The target was a STAS domain-containing protein from Planctomycetia, possibly a single domain of it, and the starting design was an 88-residue helical minibinder. None of these binders was made or assayed, so every structure and outcome here is computed rather than measured.

Target sequence: MLNVQTVGSVNVIKVRSALQDECLANARKTVQDCLDKRRFWLILNLHDCPLINSQGLEFIVDSQQDCLARGGRLVVAEPQPLTSEILGVTGIDEQVAVYRDMRGALSDFAR

Starting design: SEEVEEIFEFLKGLIKERIDPRKNRFAKEFKKKYGKKLRKVRDSNLSEEEKLEELFFGGAVFGMMLEDEEDKKELKKFMDKKKKEVYN

Folding the sequences together gives this model.
């Protein structure tokens, strides 16, 4: 359901199921664990995430705000077409950077 | 064109009546941006097939944005009926 991989200073959180219910609860805990360990540079990879409900969208925005408050940031990578559309029409992609691939997302943190 | 208008008006109705800012904190921005996108599709030079494809994709977008399960079922029923009329 969730997988965390460290790439240099960045934690990559890969969501492997719909970002709702139990998966969402686990995602919230995963982000909190990262923040507790002072890992404030996060990529949320949504390649294998087929659905996001409104609470999942809140999670993305709130997690980015939590990272920003600590001098880091969260970005989204590889959203599926429907998810990409949702991020656009909700305005979330104006607040949270969204990348089509991991190369772009990792490059964001090298700047 | 008659099918495009019917689907557009159905989705416009959902935006107006069922995307509720008290239940979904993204509702205001969604209404603004997606309402504009749907009107652009309706008024575009796209073929009827392309317009229908955009509106059916809109059904999936609305499915993710609706909070009420009964509203989701109504949307699915409407869209399945329209897909059957267009493709069967």
């Amino acid at each position: 359901m969730l997988n965390v991989q460290t790439v240099g200073s960045v934690n990559v959180i890969k969501v492997r199921s719909a970002l709702q219910d139990e998966c969402l609860a686990n995602a919230r805990k995963t982000v909190q664990d990262c923040l507790d360990k002072r890992r404030f540079w996060l990529i949320l990879n949504l390649h294998d995430c087929p659905l996001i409900n409104s609470q999942g969208l809140e999670f993305i925005v709130d997690s980015q705000q939590d990272c920003l408050a600590r001098g880091g940031r969260l970005v989204v990578a590889e959203p599926q077409p429907l998810t990409s559309e949702i991020l656009g029409v909700t305005g979330i992609d104006e607040q949270v950077a969204v990348y089509r691939d991991m190369r772009g997302a990792l490059s964001d943190f090298a700047r | 064109s008659e099918e495009v208008e019917e689907i557009f008006e159905f989705l416009k109705g959902l935006i107006k009546e069922r995307i509720d800012p008290r239940k979904n904190r993204f509702a205001k921005e969604f209404k603004k941006k997606y309402g504009k996108k749907l009107r652009k599709v309706r008024d575009s030079n796209l073929s009827e097939e392309e317009k229908l494809e955009e509106l059916f994709f809109g059904g999936a977008v609305f499915g993710m944005m609706l909070e009420d399960e009964e509203d989701k079922k109504e949307l699915k029923k409407f869209m399945d009926k329209k897909k059957k009329e267009v493709y069967n």

The binder laid its second and third helices across a largely helical face of the target. From helix 2, Phe26 sat among the target's Leu57, Glu58, Val61, Thr90 and Ile92, while Phe30, Lys33 and Tyr34 gathered around target Val89. From helix 3, Phe57, Ala60, Val61, Met64 and Met65 covered the area around target Leu82 and Ile86. Binder Arg25, Lys33 and Lys37 formed salt bridges with target Asp62, Glu94 and Glu85, respectively.

## Design 1: N24S

Binder Asn24, in the loop before helix 2, only grazed target Ser54. With N24S, predicted affinity for the target worsened, and the starting design remained the current lead. Serine grazed the same residue, and binder Lys33 gained a hydrogen bond to the backbone of target Gly88. These contacts did not explain the decline.

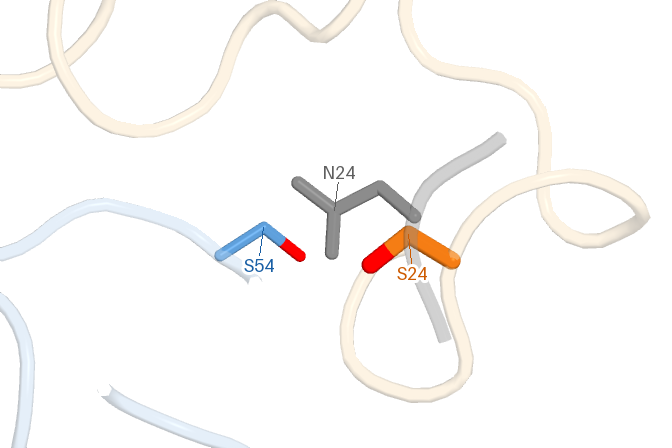
N24S beside target Ser54, with the old side chain in gray, the new one in orange and target residues in blue. Throughout, dashed lines are the polar contacts of just the one model drawn; some don't hold up in repeat predictions, and the text doesn't count them.

## Design 2: Y34V and E67H

Binder Tyr34, on helix 2, rested against target Val89, and Glu67, in the loop after helix 3, hydrogen-bonded to target Ser54. The pair gave a worse binder in the prediction and was dropped. Both contacts survived, and binder Lys33 again reached the Gly88 backbone. Valine's smaller surface or the loss of glutamate's charge may have mattered, but the two effects could not be separated.

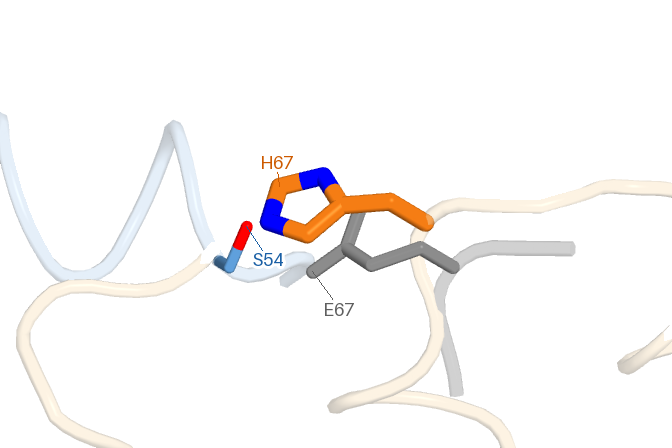
E67H and target Ser54.

## Design 3: F26Y and F57S

Binder Phe26 occupied the mostly hydrophobic pocket around target Leu57, Val61 and Ile92, and binder Phe57 lay against target Leu82 and Glu85. Together, F26Y and F57S were predicted to strongly disfavor complex formation, and neither was kept. The binder could no longer be placed reliably. Tyrosine may have pushed a hydroxyl into nonpolar surroundings, while serine offered little to cover Leu82.

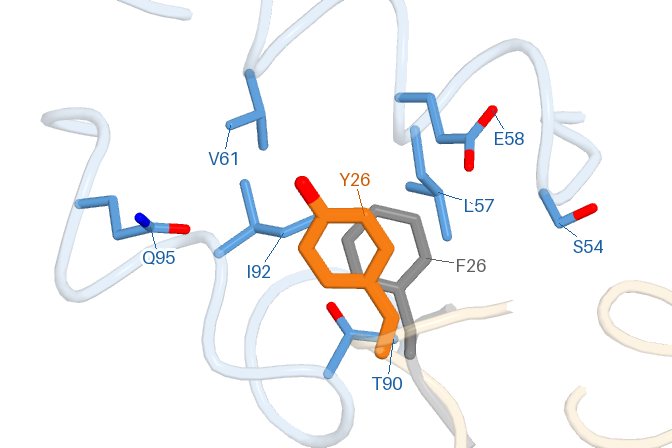
F26Y among target Leu57, Glu58, Val61, Thr90 and Ile92.

## Design 4: E2I and F26N

Binder Glu2, on helix 1, had no lasting contact with the target, whereas Phe26 filled the pocket. For this variant, predicted affinity declined sharply, leaving the current lead in place. No dependable binding mode emerged. F26N was the likelier cause, since a small polar amide is a poor replacement for a buried ring, though it was not tried alone.

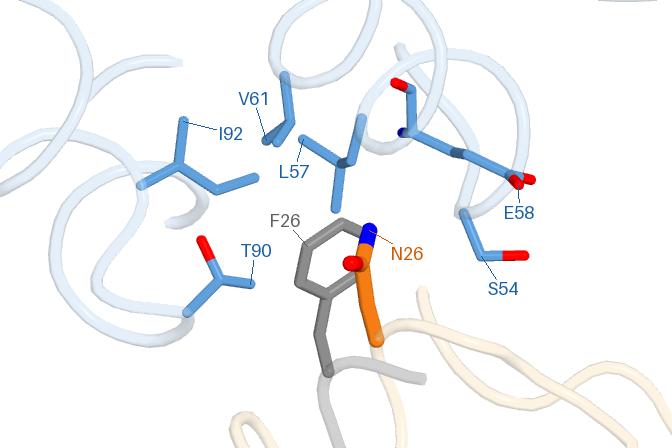
F26N with target Leu57, Glu58, Val61, Thr90 and Ile92.

## Design 5: F26Y and F57M

The two binder rings, one in the pocket and one over target Leu82 and Glu85, were replaced again. The outcome was a large predicted loss of binding, and the pair was discarded. The placement of the binder was uncertain. Keeping position 57 hydrophobic did not rescue the design, which cast suspicion on Tyr26 without clearing methionine.

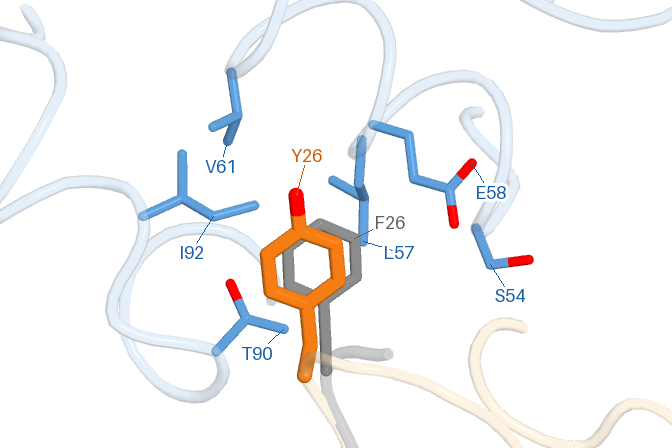
F26Y near target Ser54, Leu57, Glu58, Val61, Thr90 and Ile92.

## Design 6: K37I

Binder Lys37, on helix 2, lay along target Glu85 and paired with its charge. With K37I, predicted affinity worsened greatly, so lysine stayed. Isoleucine only brushed Glu85 and Val89, and binder Tyr34 lost its contact with Val89. The Lys33 bond to Gly88 reappeared but evidently did not compensate. The position probably needed lysine's reach and positive charge.

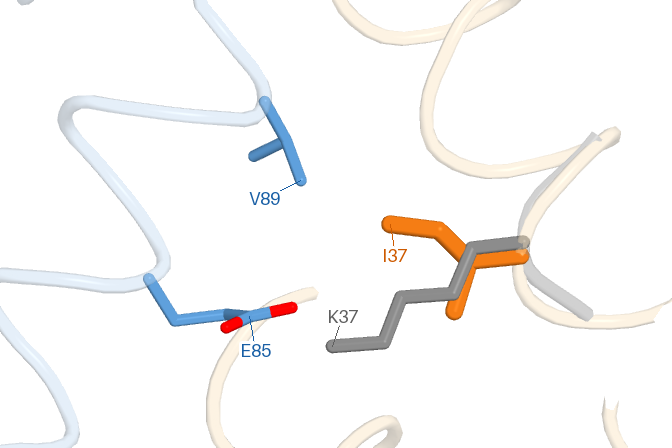
K37I with target Glu85 and Val89.

## Design 7: N88G

Asn88, the binder's last residue, made no sustained contact with the target. N88G brought essentially no change in predicted binding and was not adopted. Glycine also stayed clear of the target, as might be expected of a chain end outside the interface.

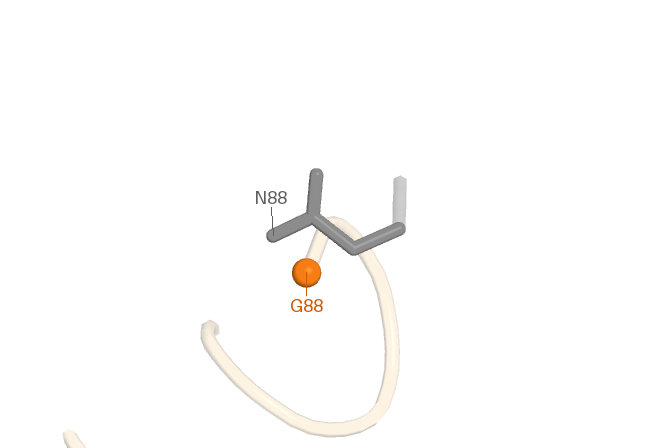
N88G, with no target residue near enough to be shown.

## Design 8: F26Y and E67Y

This design altered the binder's pocket residue, Phe26, along with Glu67, the partner of target Ser54. The pair was predicted to weigh heavily against complex formation and was set aside. The complex had no well-defined arrangement. F26Y had now given this result with three different partners, suggesting that the pocket tolerated even an added hydroxyl poorly.

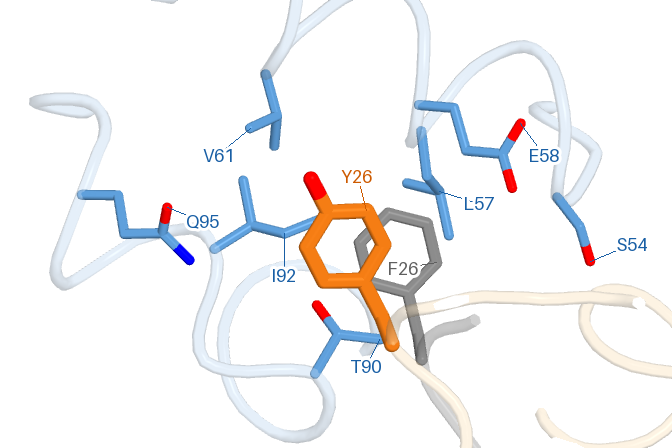
F26Y surrounded by target Leu57, Glu58, Val61, Thr90, Ile92 and Gln95.

## Design 9: K33H

Binder Lys33 leaned on target Val89 and formed a salt bridge with target Glu94. For the K33H variant, computed affinity fell steeply, and the current lead stood. Histidine kept the Val89 contact but not the salt bridge, probably because it is shorter and mostly uncharged. Binder Glu29 no longer sat near the like charge of Glu94, but any relief was apparently outweighed.

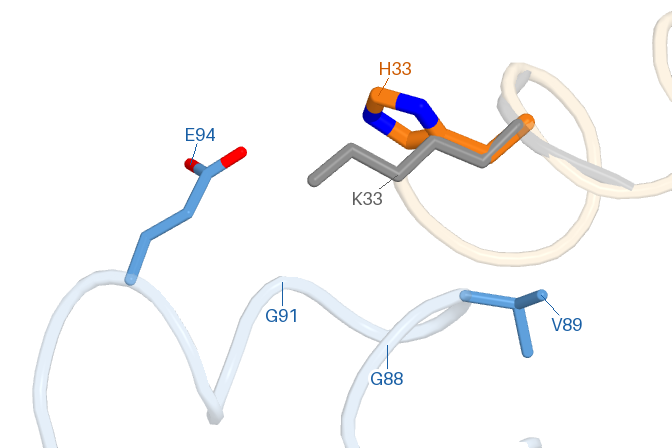
K33H with target Gly88, Val89, Gly91 and Glu94.

## Design 10: E49D and M64S

Both positions lay on binder helix 3. Glu49 had no regular target contact, while Met64 touched target Leu51, Ile52, Leu82 and Ile86. The outcome was a predicted gain in binding, and this design became the current lead.

Asp49 remained off the interface. Ser64 kept the Ile86 contact and hydrogen-bonded to the backbone of Ile52, in a target loop. Exposed loop backbone may have suited a small hydroxyl better than a bulky methionine, although neither substitution was tested alone.

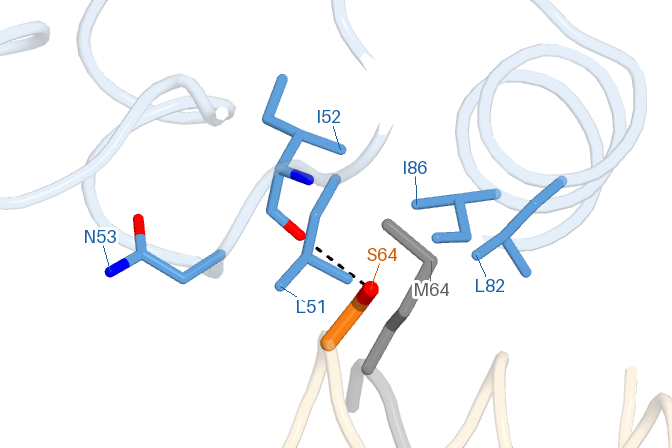
M64S with target Leu51, Ile52, Asn53, Leu82 and Ile86.

## Design 11: F26E

In the current lead, binder Phe26 still sat among target Leu57, Glu58, Val61, Thr90 and Ile92. With F26E alone, predicted affinity worsened drastically, and phenylalanine was retained. No trustworthy complex was obtained. Glutamate would have put a negative charge in a hydrophobic pocket next to Glu58. Like the tyrosine and asparagine designs, this pointed to a site that preferred a nonpolar ring.

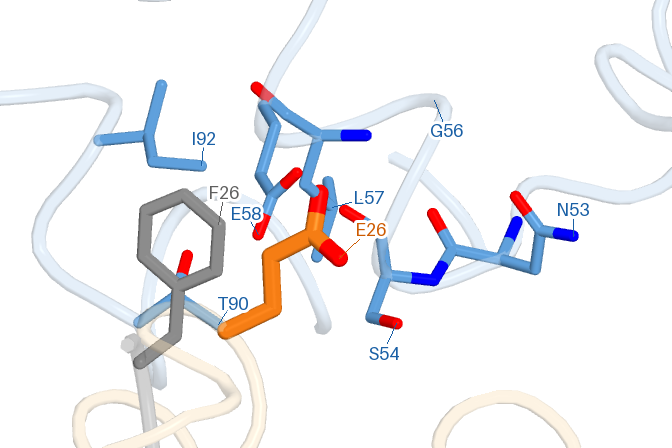
F26E, laid onto the earlier design's pose, with target Leu57, Glu58, Thr90 and Ile92.

## Design 12: E29R and F30Y

On helix 2, binder Glu29 touched target Thr90 and lay near the like-charged Glu94. Binder Phe30 rested on target Val89, with a hydrogen bond between their backbones. The pair made a much worse binder by prediction and was not carried forward.

Arg29 looked well placed, bridging to Glu94, hydrogen-bonding to the Thr90 backbone and touching Gly91. However, Tyr30 kept its Val89 contact without the backbone bond, binder Tyr34 lost Val89, and Ser64 lost Ile52 and Ile86. Binder Val61 and Met65 picked up target Glu85 and Leu57, respectively. The binder seemed to have shifted at a cost greater than the local gains, and either substitution could have been responsible.

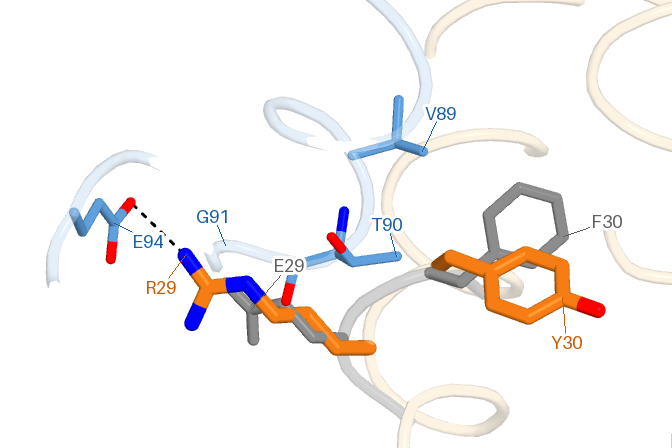
E29R and F30Y with target Val89, Thr90, Gly91 and Glu94.

## Design 13: F57Q and M65K

On helix 3, binder Phe57 covered target Leu82 and Glu85, and Met65 contacted target Thr90. These substitutions were predicted to make complex formation far less favorable, and both were rejected. The binder found no clear position on the target. Swapping two hydrophobic side chains for a polar and a charged one probably undermined this helix's nonpolar face.

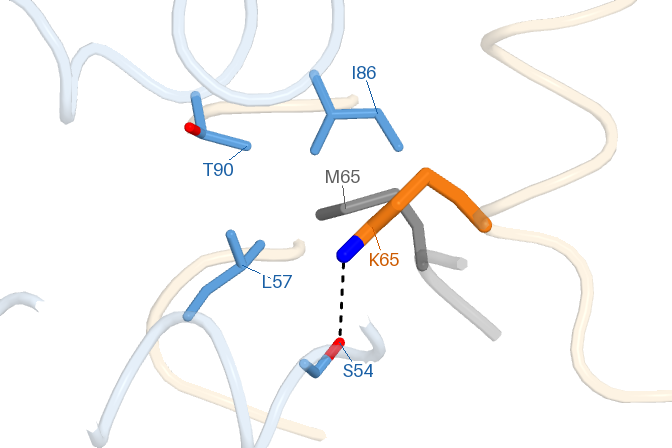
M65K with target Ser54, Leu57, Ile86 and Thr90.

## Design 14: K33R

Binder Lys33 still touched target Val89 and paired with Glu94. For the K33R variant, predicted affinity improved, making it the current lead. Arginine preserved both interactions and added a hydrogen bond to the backbone of target Gly88, while binder Glu29 was no longer close to Glu94.

Lysine had reached Gly88 in some less favorable designs, so that bond alone was no guarantee. Arginine's broad guanidinium group may simply have served the backbone and the carboxylate together more easily. Unlike histidine, it also kept the length and charge.

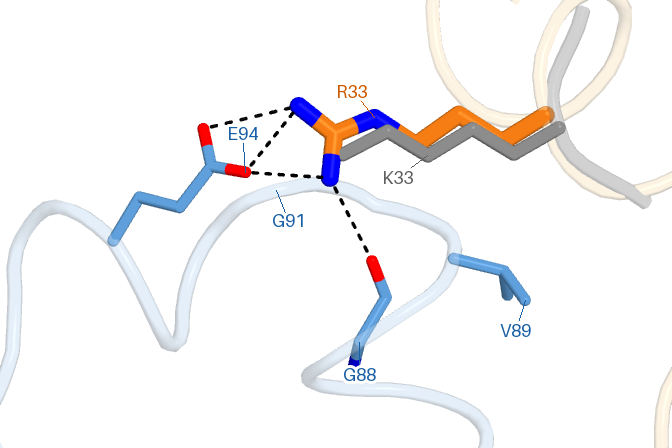
K33R with target Gly88, Val89, Gly91 and Glu94.

## Design 15: F62V

Binder Phe62, on helix 3, had no persistent contact with the target. The outcome of F62V was a gain in predicted binding, and it joined the current lead. Valine did not engage the target either, but other contacts changed. Binder Tyr34 reached target Glu85, Phe57 reached Pro81, and Met65 reached Leu57, while Ser64 let go of Ile52 and Ile86.

The smaller side chain may have let the binder's helices settle differently against the target. The result also suggested that the Ser64 hydrogen bond was dispensable.

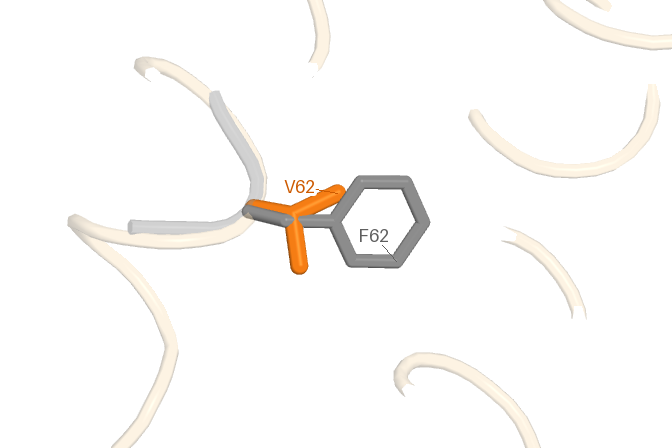
F62V, with no target residue close enough to appear.

## Design 16: E29D and F57V

Binder Glu29 lay against target Thr90, and Phe57 now spanned target Pro81, Leu82 and Glu85. With both shortened, predicted affinity worsened severely, and the current lead was unchanged. Asp29 only skimmed Val89 and Thr90, and Val57 had no consistent target contact. Binder Tyr34 also lost Glu85, and Met65 lost Leu57. Keeping the charge at one position and the hydrophobicity at the other was not enough, probably because the side chains lacked reach.

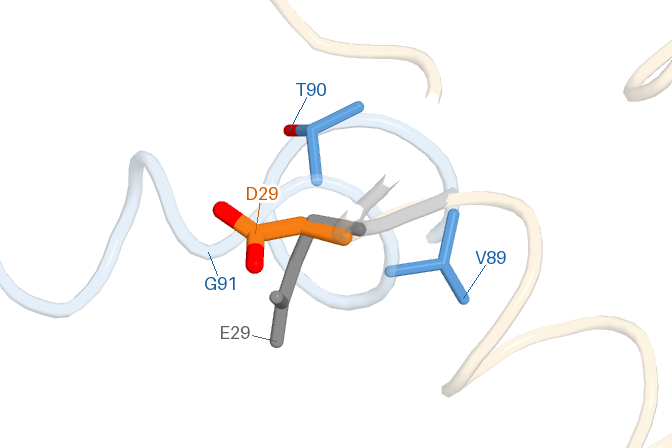
E29D with target Val89, Thr90 and Gly91.

## The resulting design

The best design overall was design 15, carrying K33R, E49D, F62V and M64S. It was predicted to bind far better than the start, and its interface was modelled with confidence.

Final sequence: SEEVEEIFEFLKGLIKERIDPRKNRFAKEFKKRYGKKLRKVRDSNLSEDEKLEELFFGGAVVGSMLEDEEDKKELKKFMDKKKKEVYN

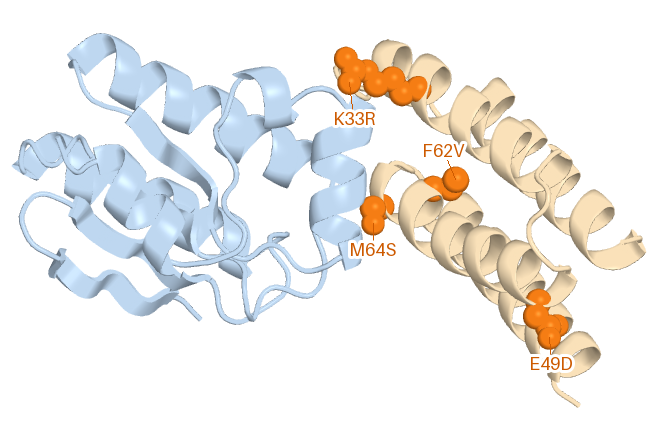
The final complex, with the target in pale blue, the binder in pale orange and the side chains that differ from the start as orange spheres.

## What the target wants

The predictions favored phenylalanine at binder position 26, in the pocket lined by target Leu57, Val61, Thr90 and Ile92. They also favored a large hydrophobic side chain at 57, over target Pro81 and Leu82, although every replacement there came with a second substitution. Binder Phe30 and Tyr34 around target Val89, and Ala60, Val61 and Met65 on helix 3, completed the nonpolar surface.

At the acidic rim, the predictions favored long, positively charged side chains: arginine at 33 for target Glu94 and the Gly88 backbone, and lysine at 37 for Glu85. The binder's Arg25 bridge to Asp62 was retained but never varied, and Asn24 and Glu67 stayed beside target Ser54. Smaller residues were favored at 62 and, less certainly, at 64.

The predictions argued against polar or charged groups at 26, against short or uncharged residues at 33 and 37, and against shrinking 29 and 57 together. They also cautioned against judging a substitution by its own contacts, since Arg29 gained interactions in a design predicted to be much weaker, while Val62 helped without any steady contact.